The starting design is a 79-residue helical minibinder that lies across several strands and an adjoining loop of a lipocalin-like domain-containing protein from Bacteroidota.

The target sequence is: MTLKNKLIPISLILAIMIFVSCQRNNLNNNPSQAKNTKINKREFSIDTFSTFPPEINGCSCYFSNDSIEFKKGGYIYIEDFEGTSFLKINGTLTKFILTDAKEIDSLTTLSKYKSKSLNMTLEIKDGKQSGDETSLKTGKITITDKKGKIITKTFYGECGC

The starting binder is: SEEARKKKVAKLKKKFKKALGEFYDRLLKGEDPNSPAMQAFREAEQKVEDRIEQKAQGGMSVKELVRKLLVLFFQEMNQ

Every structure here, like every gain, loss or neutral effect, is a computational estimate rather than a measurement.

The binder's third helix supplies most of the interface. Its Lys63, Glu64 and Arg67 gather around target Phe81, while its Leu70, Val71, Phe74 and Gln75 follow the target strand from Leu98 to Lys102. The first helix adds contacts with target Glu82, Ile97 and Thr99. Each candidate is made from the template, meaning the best design so far.

What happens with L27Q in the first helix and F74W in the third? Predicted affinity is far lower. In the template, Leu27 rests on target Thr99 and Phe74 covers target Leu98 through Ala101. The candidate cannot be placed reliably, so contacts cannot show whether the polar glutamine or the larger ring is responsible.

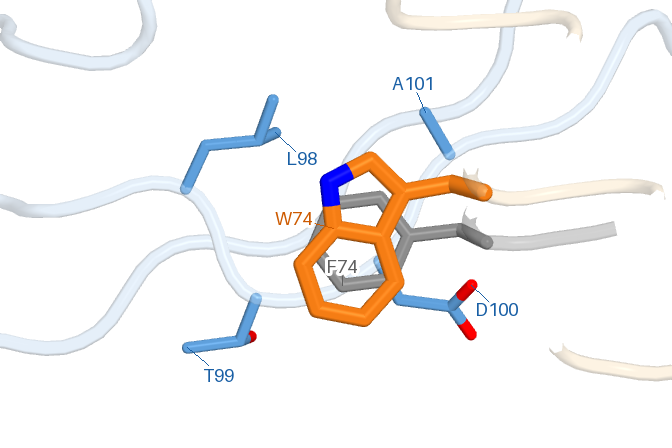
F74W beside target Leu98 to Ala101, with the old side chain gray, the new one orange and target residues blue. In every panel, a dashed line is a polar contact in that particular model; some don't hold up in repeat predictions, and the text doesn't count them.

How does Y24E in the first helix fare with K63G in the third? The modelled interface improves greatly, and this candidate becomes the template. Position 24 has no lasting target contact either way. Lys63 hydrogen-bonds to the backbone of target Asn57 and Cys59 and lies against Cys59, Phe81 and Glu82, whereas glycine only grazes Cys59 and Phe81. Binder Glu64 gains a salt bridge to target Lys137, though some first-helix contacts go. Removing the long side chain may let the helix settle better, but neither change is tested alone.

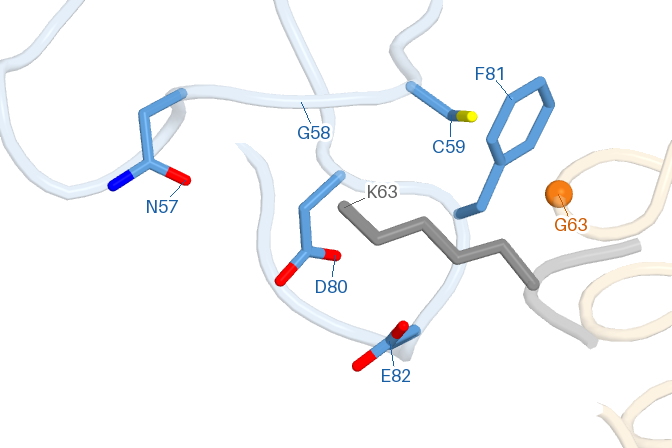
K63G near target Asn57, Cys59, Phe81 and Glu82.

What does V71S do, midway along the third helix? It comes out far behind in the prediction. Valine fits against target Ala101, Lys102 and Thr109, and serine keeps only Ala101. The binder shifts, and its Phe74 and Gln75 lose contacts too. A small hydroxyl side chain probably cannot replace valine's nonpolar packing.

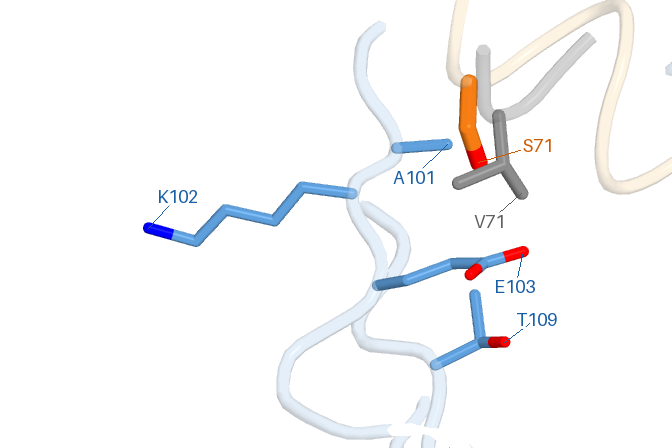
V71S beside target Ala101, Lys102 and Thr109.

What follows from F23L in the first helix? Predicted affinity is higher, and Leu23 joins the template. Both the aromatic ring and the smaller leucine merely brush target Leu98, so the contacts leave the gain unexplained.

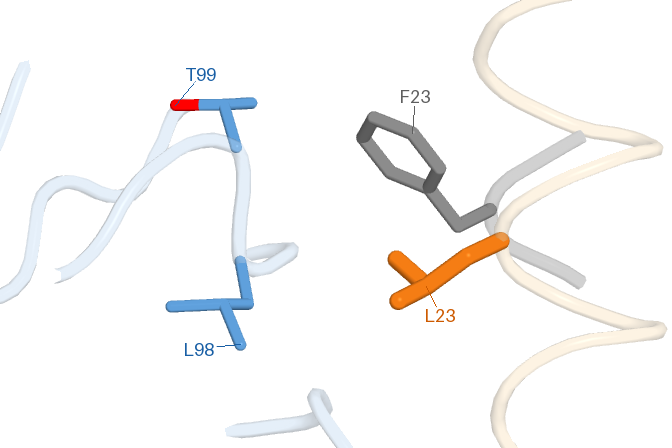
F23L near target Leu98 and Thr99.

How do G63A and V71I, each adding a carbon to the third helix, compare? The pair is strongly disfavored by the calculation. Ile71 keeps valine's partners, and Ala63 now presses on target Cys59 and Phe81. Binder Glu64, however, loses target Phe81 and Ser135. Extra bulk may disturb the seating of the helix, though either change could be the cause.

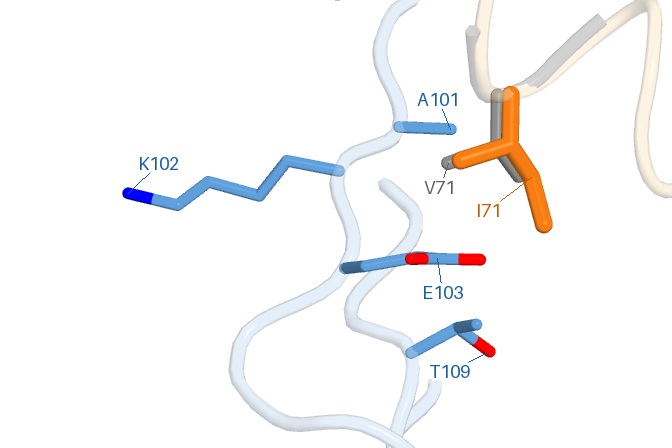
V71I beside target Ala101, Lys102 and Thr109.

What about R67G with N78H, both in the third helix? Predicted affinity is about the same, and the template stays. Glycine gives up arginine's salt bridge to target Glu79, its hydrogen bond to Tyr113 and most of its contact with Phe81. His78 preserves asparagine's hydrogen bond to target Asp100. Either the arginine matters less than its contacts suggest, or histidine offsets the loss.

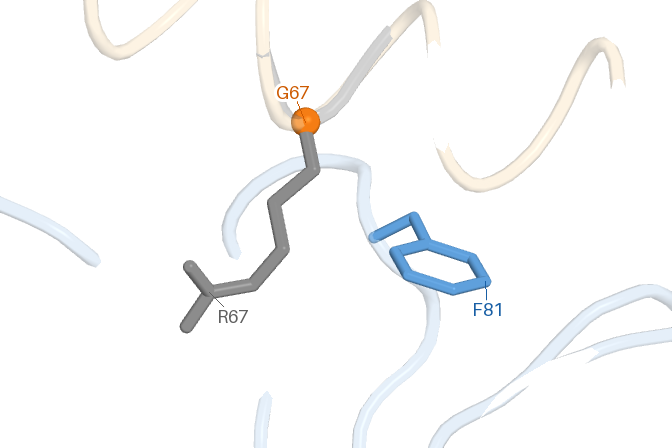
R67G near target Phe81, with the old binder overlaid on the new pose.

What comes of E22K in the first helix and K29P in the following loop? The predicted effect is positive, and both changes enter the template. Glu22 has no stable partner, but Lys22 forms a salt bridge with target Glu82, replacing the one from binder Lys15. Binder Arg26 gains hydrogen bonds to target Thr84 and the Gly83 backbone. The charge reversal plausibly suits this acidic loop, although proline, with no steady target contact, might help by stiffening the binder.

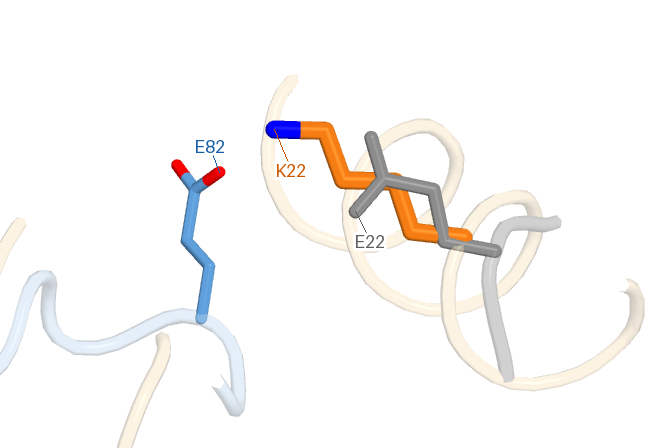
E22K beside target Glu82.

How does F74I fare alone? The modelled interface deteriorates sharply. Isoleucine keeps target Asp100 and Ala101 but loses Leu98 and Thr99, and the binder moves. The flat phenyl ring seems to span a length of strand that a shorter, branched side chain cannot.

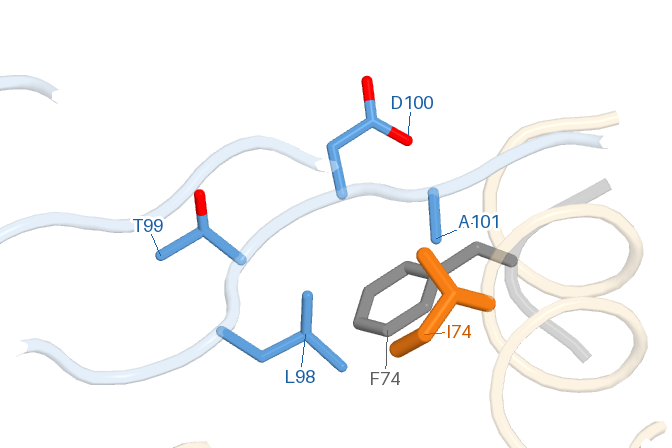
F74I along target Leu98 to Ala101.

What do the neighboring third-helix changes V66H and R67W produce? Predicted affinity is much lower. Where Val66 only skims the target loop, histidine hydrogen-bonds to its Phe81 backbone. Trp67 trades arginine's polar links for packing against target Leu98, Thr109 and Ser111, while keeping Phe81. The pose moves and binder Leu70 loses target Leu98, suggesting that the new rings disrupt the existing fit.

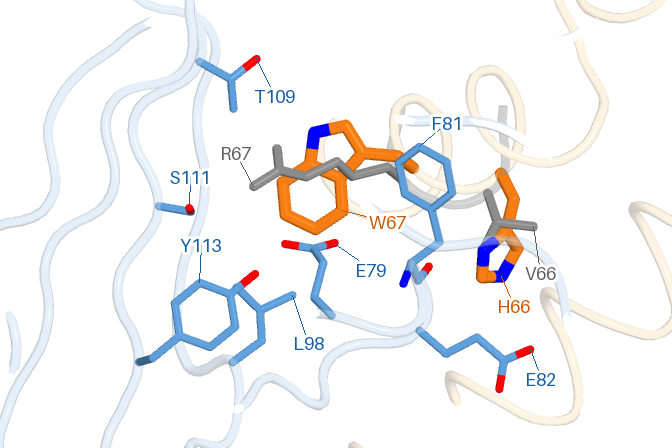
V66H and R67W near target Glu79, Phe81, Leu98 and Tyr113, with the old binder overlaid on the new pose.

Where does G63S with F74W land? It falls far behind in the prediction. Serine adds a hydrogen bond to the backbone of target Glu133 and contacts with Gly160 and Cys161, while tryptophan loses target Asp100. Binder Glu64 leaves target Phe81, and binder Arg67 leaves target Tyr113. The added contacts apparently fail to repay these losses.

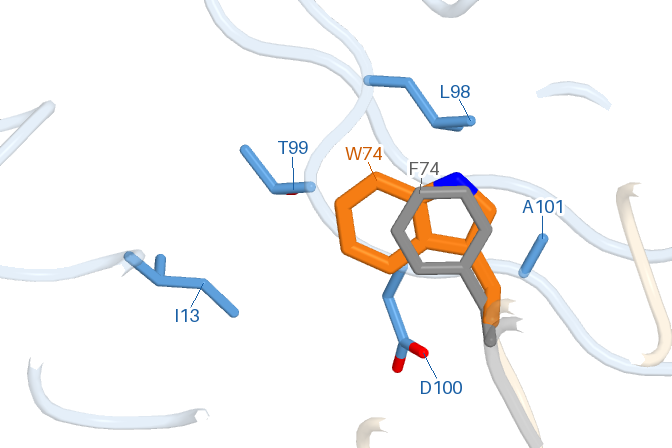
F74W along target Leu98 to Ala101, with the old binder overlaid on the new pose.

What if G63L and E64F put two hydrophobic residues side by side? The predicted effect is strongly negative. Leucine reaches target Phe81 and Cys159 in a shifted pose, but phenylalanine finds no lasting partner. Gone are Glu64's contact with target Phe81, hydrogen bond to Ser135 and salt bridge to Lys137, probably a substantial part of the cost.

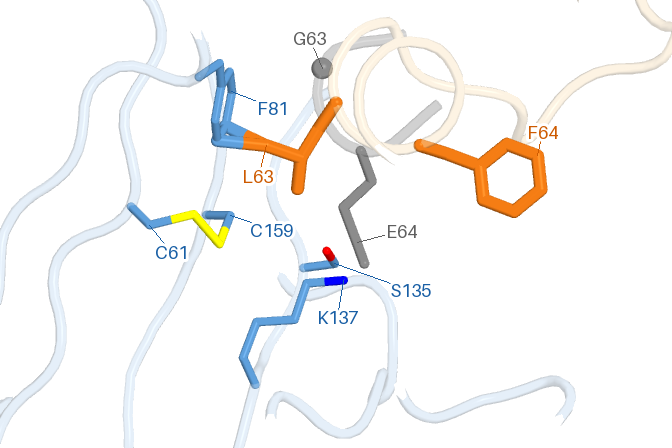
G63L and E64F near target Phe81, Ser135, Lys137 and Cys159, with the old binder overlaid on the new pose.

How is A19Y in the first helix received alongside V71K? The calculation heavily disfavors this candidate and finds no dependable pose. In the template, Ala19 touches target Glu82, and Val71 touches target Ala101 and Lys102. Both replacements are much larger and one is charged, so a poor fit is plausible but unconfirmed.

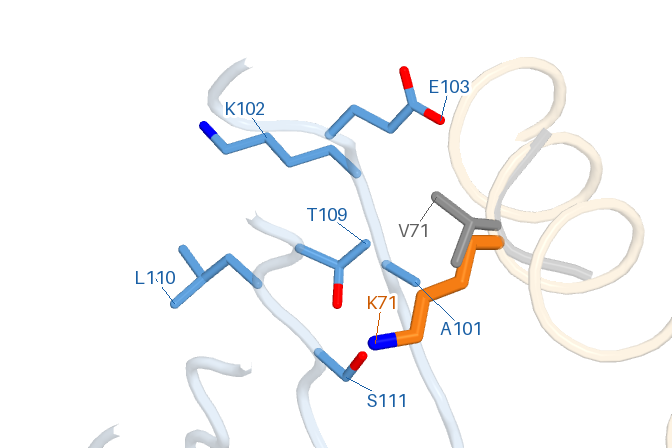
V71K near target Ala101, Lys102 and Thr109, with the candidate overlaid on the earlier pose.

What results from E64Y and Q75L, three turns apart on the third helix? The modelled interface deteriorates markedly. Tyrosine lies against target Phe81, Lys137 and Cys159 and hydrogen-bonds to Lys137, but cannot form glutamate's salt bridge. Leucine gives up glutamine's contact with target Lys102 and its bond to the Glu103 backbone, scarcely reaching Ala101. Either polar loss could matter.

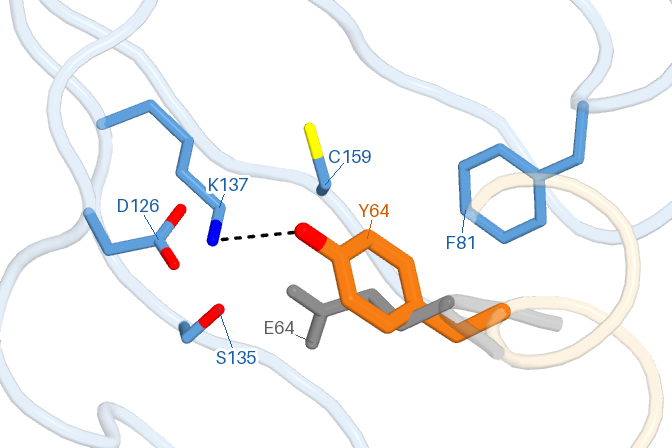
E64Y among target Phe81, Ser135, Lys137 and Cys159.

How does G63A perform with F74Y? Predicted affinity drops steeply. Tyrosine covers the same strand residues as phenylalanine, and alanine meets target Phe81, Gly160 and Cys161. Yet the binder shifts, taking its Glu64 off target Phe81 and its Arg26 off target Gly83. The effects of the added methyl and hydroxyl cannot be separated.

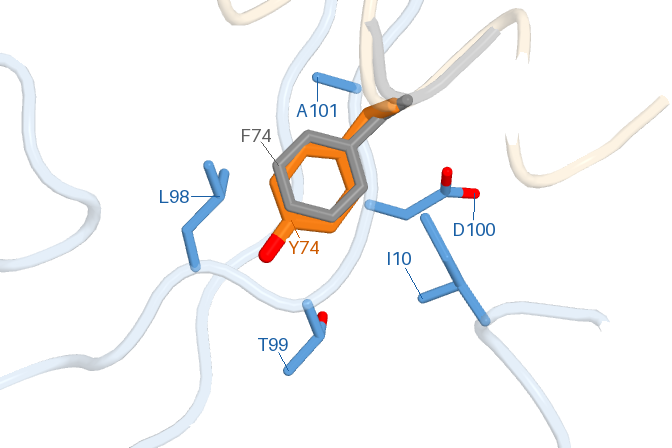
F74Y along target Leu98 to Ala101, with the old binder overlaid on the new pose.

And R26K in the first helix, combined with F74W? This pair comes out far behind in the prediction. Arg26 hydrogen-bonds to target Gly83 and Thr84 and leans on Ile97, whereas lysine, lacking the broad guanidinium group, makes only glancing contacts. Tryptophan again loses target Asp100, and the pose changes. Keeping charge and aromaticity appears insufficient.

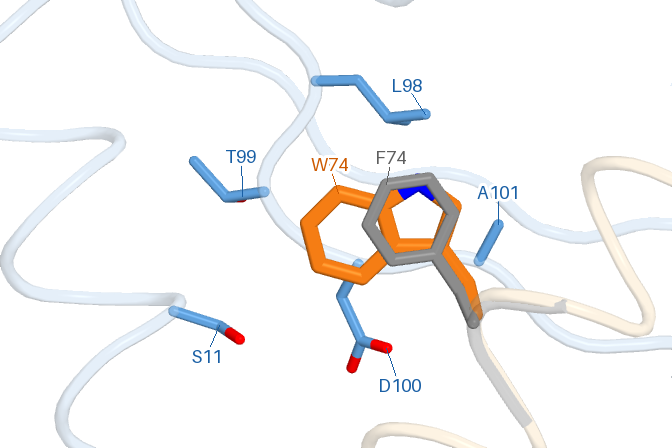
F74W beside target Leu98 to Ala101, with the old binder overlaid on the new pose.

What does E64Y do by itself? Its predicted effect is large and negative. Tyrosine here only brushes target Phe81 and Asp126, without glutamate's links to Ser135 and Lys137. The binder moves, and its Lys22 loses target Glu82. This isolates position 64 and suggests that a carboxylate suits the site despite the like charge of target Asp126 nearby.

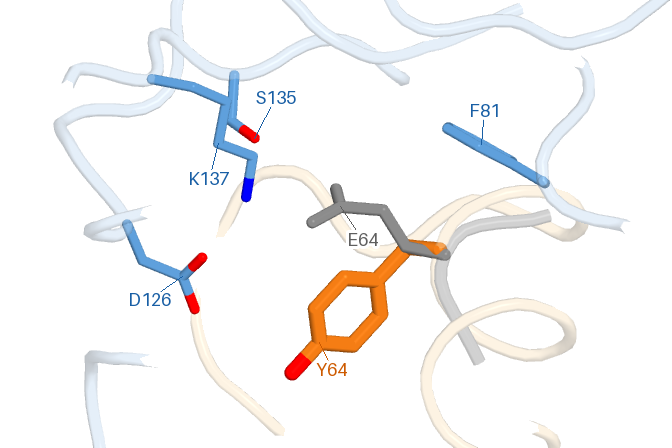
E64Y near target Phe81, Asp126, Ser135 and Lys137.

What happens when K22R accompanies R67V? The candidate is strongly disfavored by the calculation. Arg22 keeps lysine's salt bridge to target Glu82, adds one to Asp80 and hydrogen-bonds to Thr84. Val67 retains only target Phe81, and in the shifted pose binder Leu70 loses target Glu82 and Leu98. Since the candidate with Gly67 holds level, losing the arginine may not explain this decline, and the displacement may matter more.

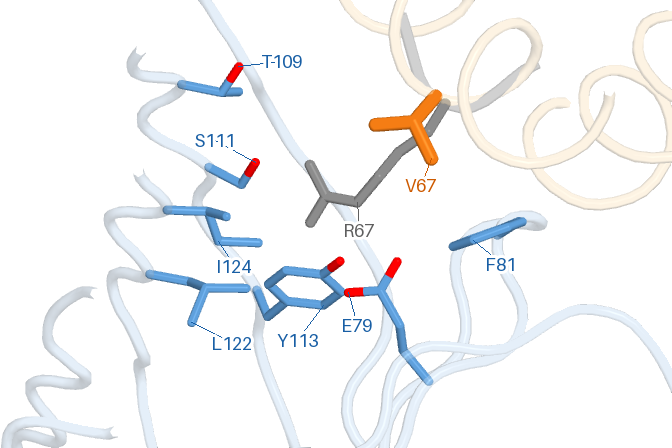
R67V near target Glu79, Phe81 and Tyr113.

What is the effect of V66N with F74K, both in the third helix? The modelled interface deteriorates greatly, and no trustworthy pose emerges. In the template, Val66 just grazes target Phe81 and Glu82, while Phe74 lies along target Leu98 to Ala101. A flexible, charged lysine is probably a poor substitute for that ring, but without reliable contacts the asparagine cannot be ruled out as a cause.

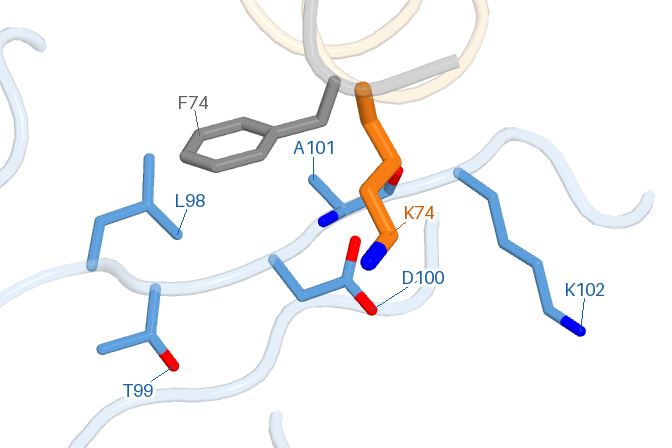
F74K near target Leu98 to Lys102, with the candidate overlaid on the earlier pose.

How do G63A and L70S work together in the third helix? Predicted affinity is far lower. Alanine rests against target Phe81, while serine gives up leucine's packing on target Glu82 and Leu98 for faint contact with Leu98 and Ala101. The binder shifts, and its Glu64 again leaves target Phe81. Lost nonpolar bulk at 70 and crowding at 63 may both contribute.

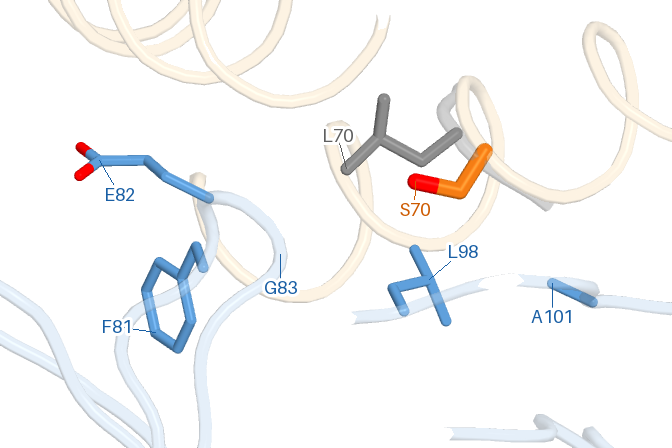
L70S near target Glu82, Leu98 and Ala101.

The best design overall carries E22K, F23L, Y24E, K29P and K63G. Its interface is modelled with confidence, and its predicted affinity is far higher than that of the starting design.

Its sequence is: SEEARKKKVAKLKKKFKKALGKLEDRLLPGEDPNSPAMQAFREAEQKVEDRIEQKAQGGMSVGELVRKLLVLFFQEMNQ

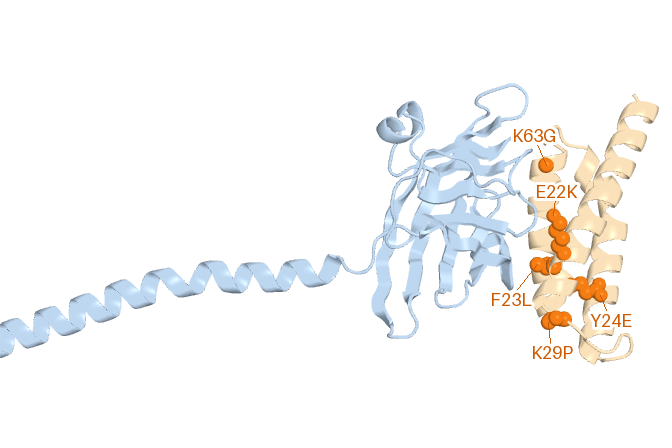
The whole final complex, with the target pale blue, the binder pale orange and the side chains that differ from the start as orange spheres.

Against this target, the predictions favor a helix that lays closely fitted nonpolar side chains along the target strand from Leu98 to Lys102. Single changes support a phenyl ring at binder position 74 and valine at 71, while Leu70 and the polar Gln75 are supported only by paired changes. Near target Phe81, the calculation favors glycine at binder position 63, probably for the room it leaves, and a glutamate at 64 that reaches target Ser135 and Lys137. On the first helix, it favors leucine at 23 and, on evidence from paired changes, Lys22 facing target Glu82 and Arg26 bonding to target Gly83 and Thr84. Binder Arg67 is well connected but may be dispensable.

The predictions disfavor serine at binder position 71, isoleucine at 74 and tyrosine at 64, each on its own. They also disfavor every candidate that puts a side chain back at 63 or enlarges the ring at 74, though those changes always come with another. New contacts appear to be worth little when they displace the ones the third helix already makes.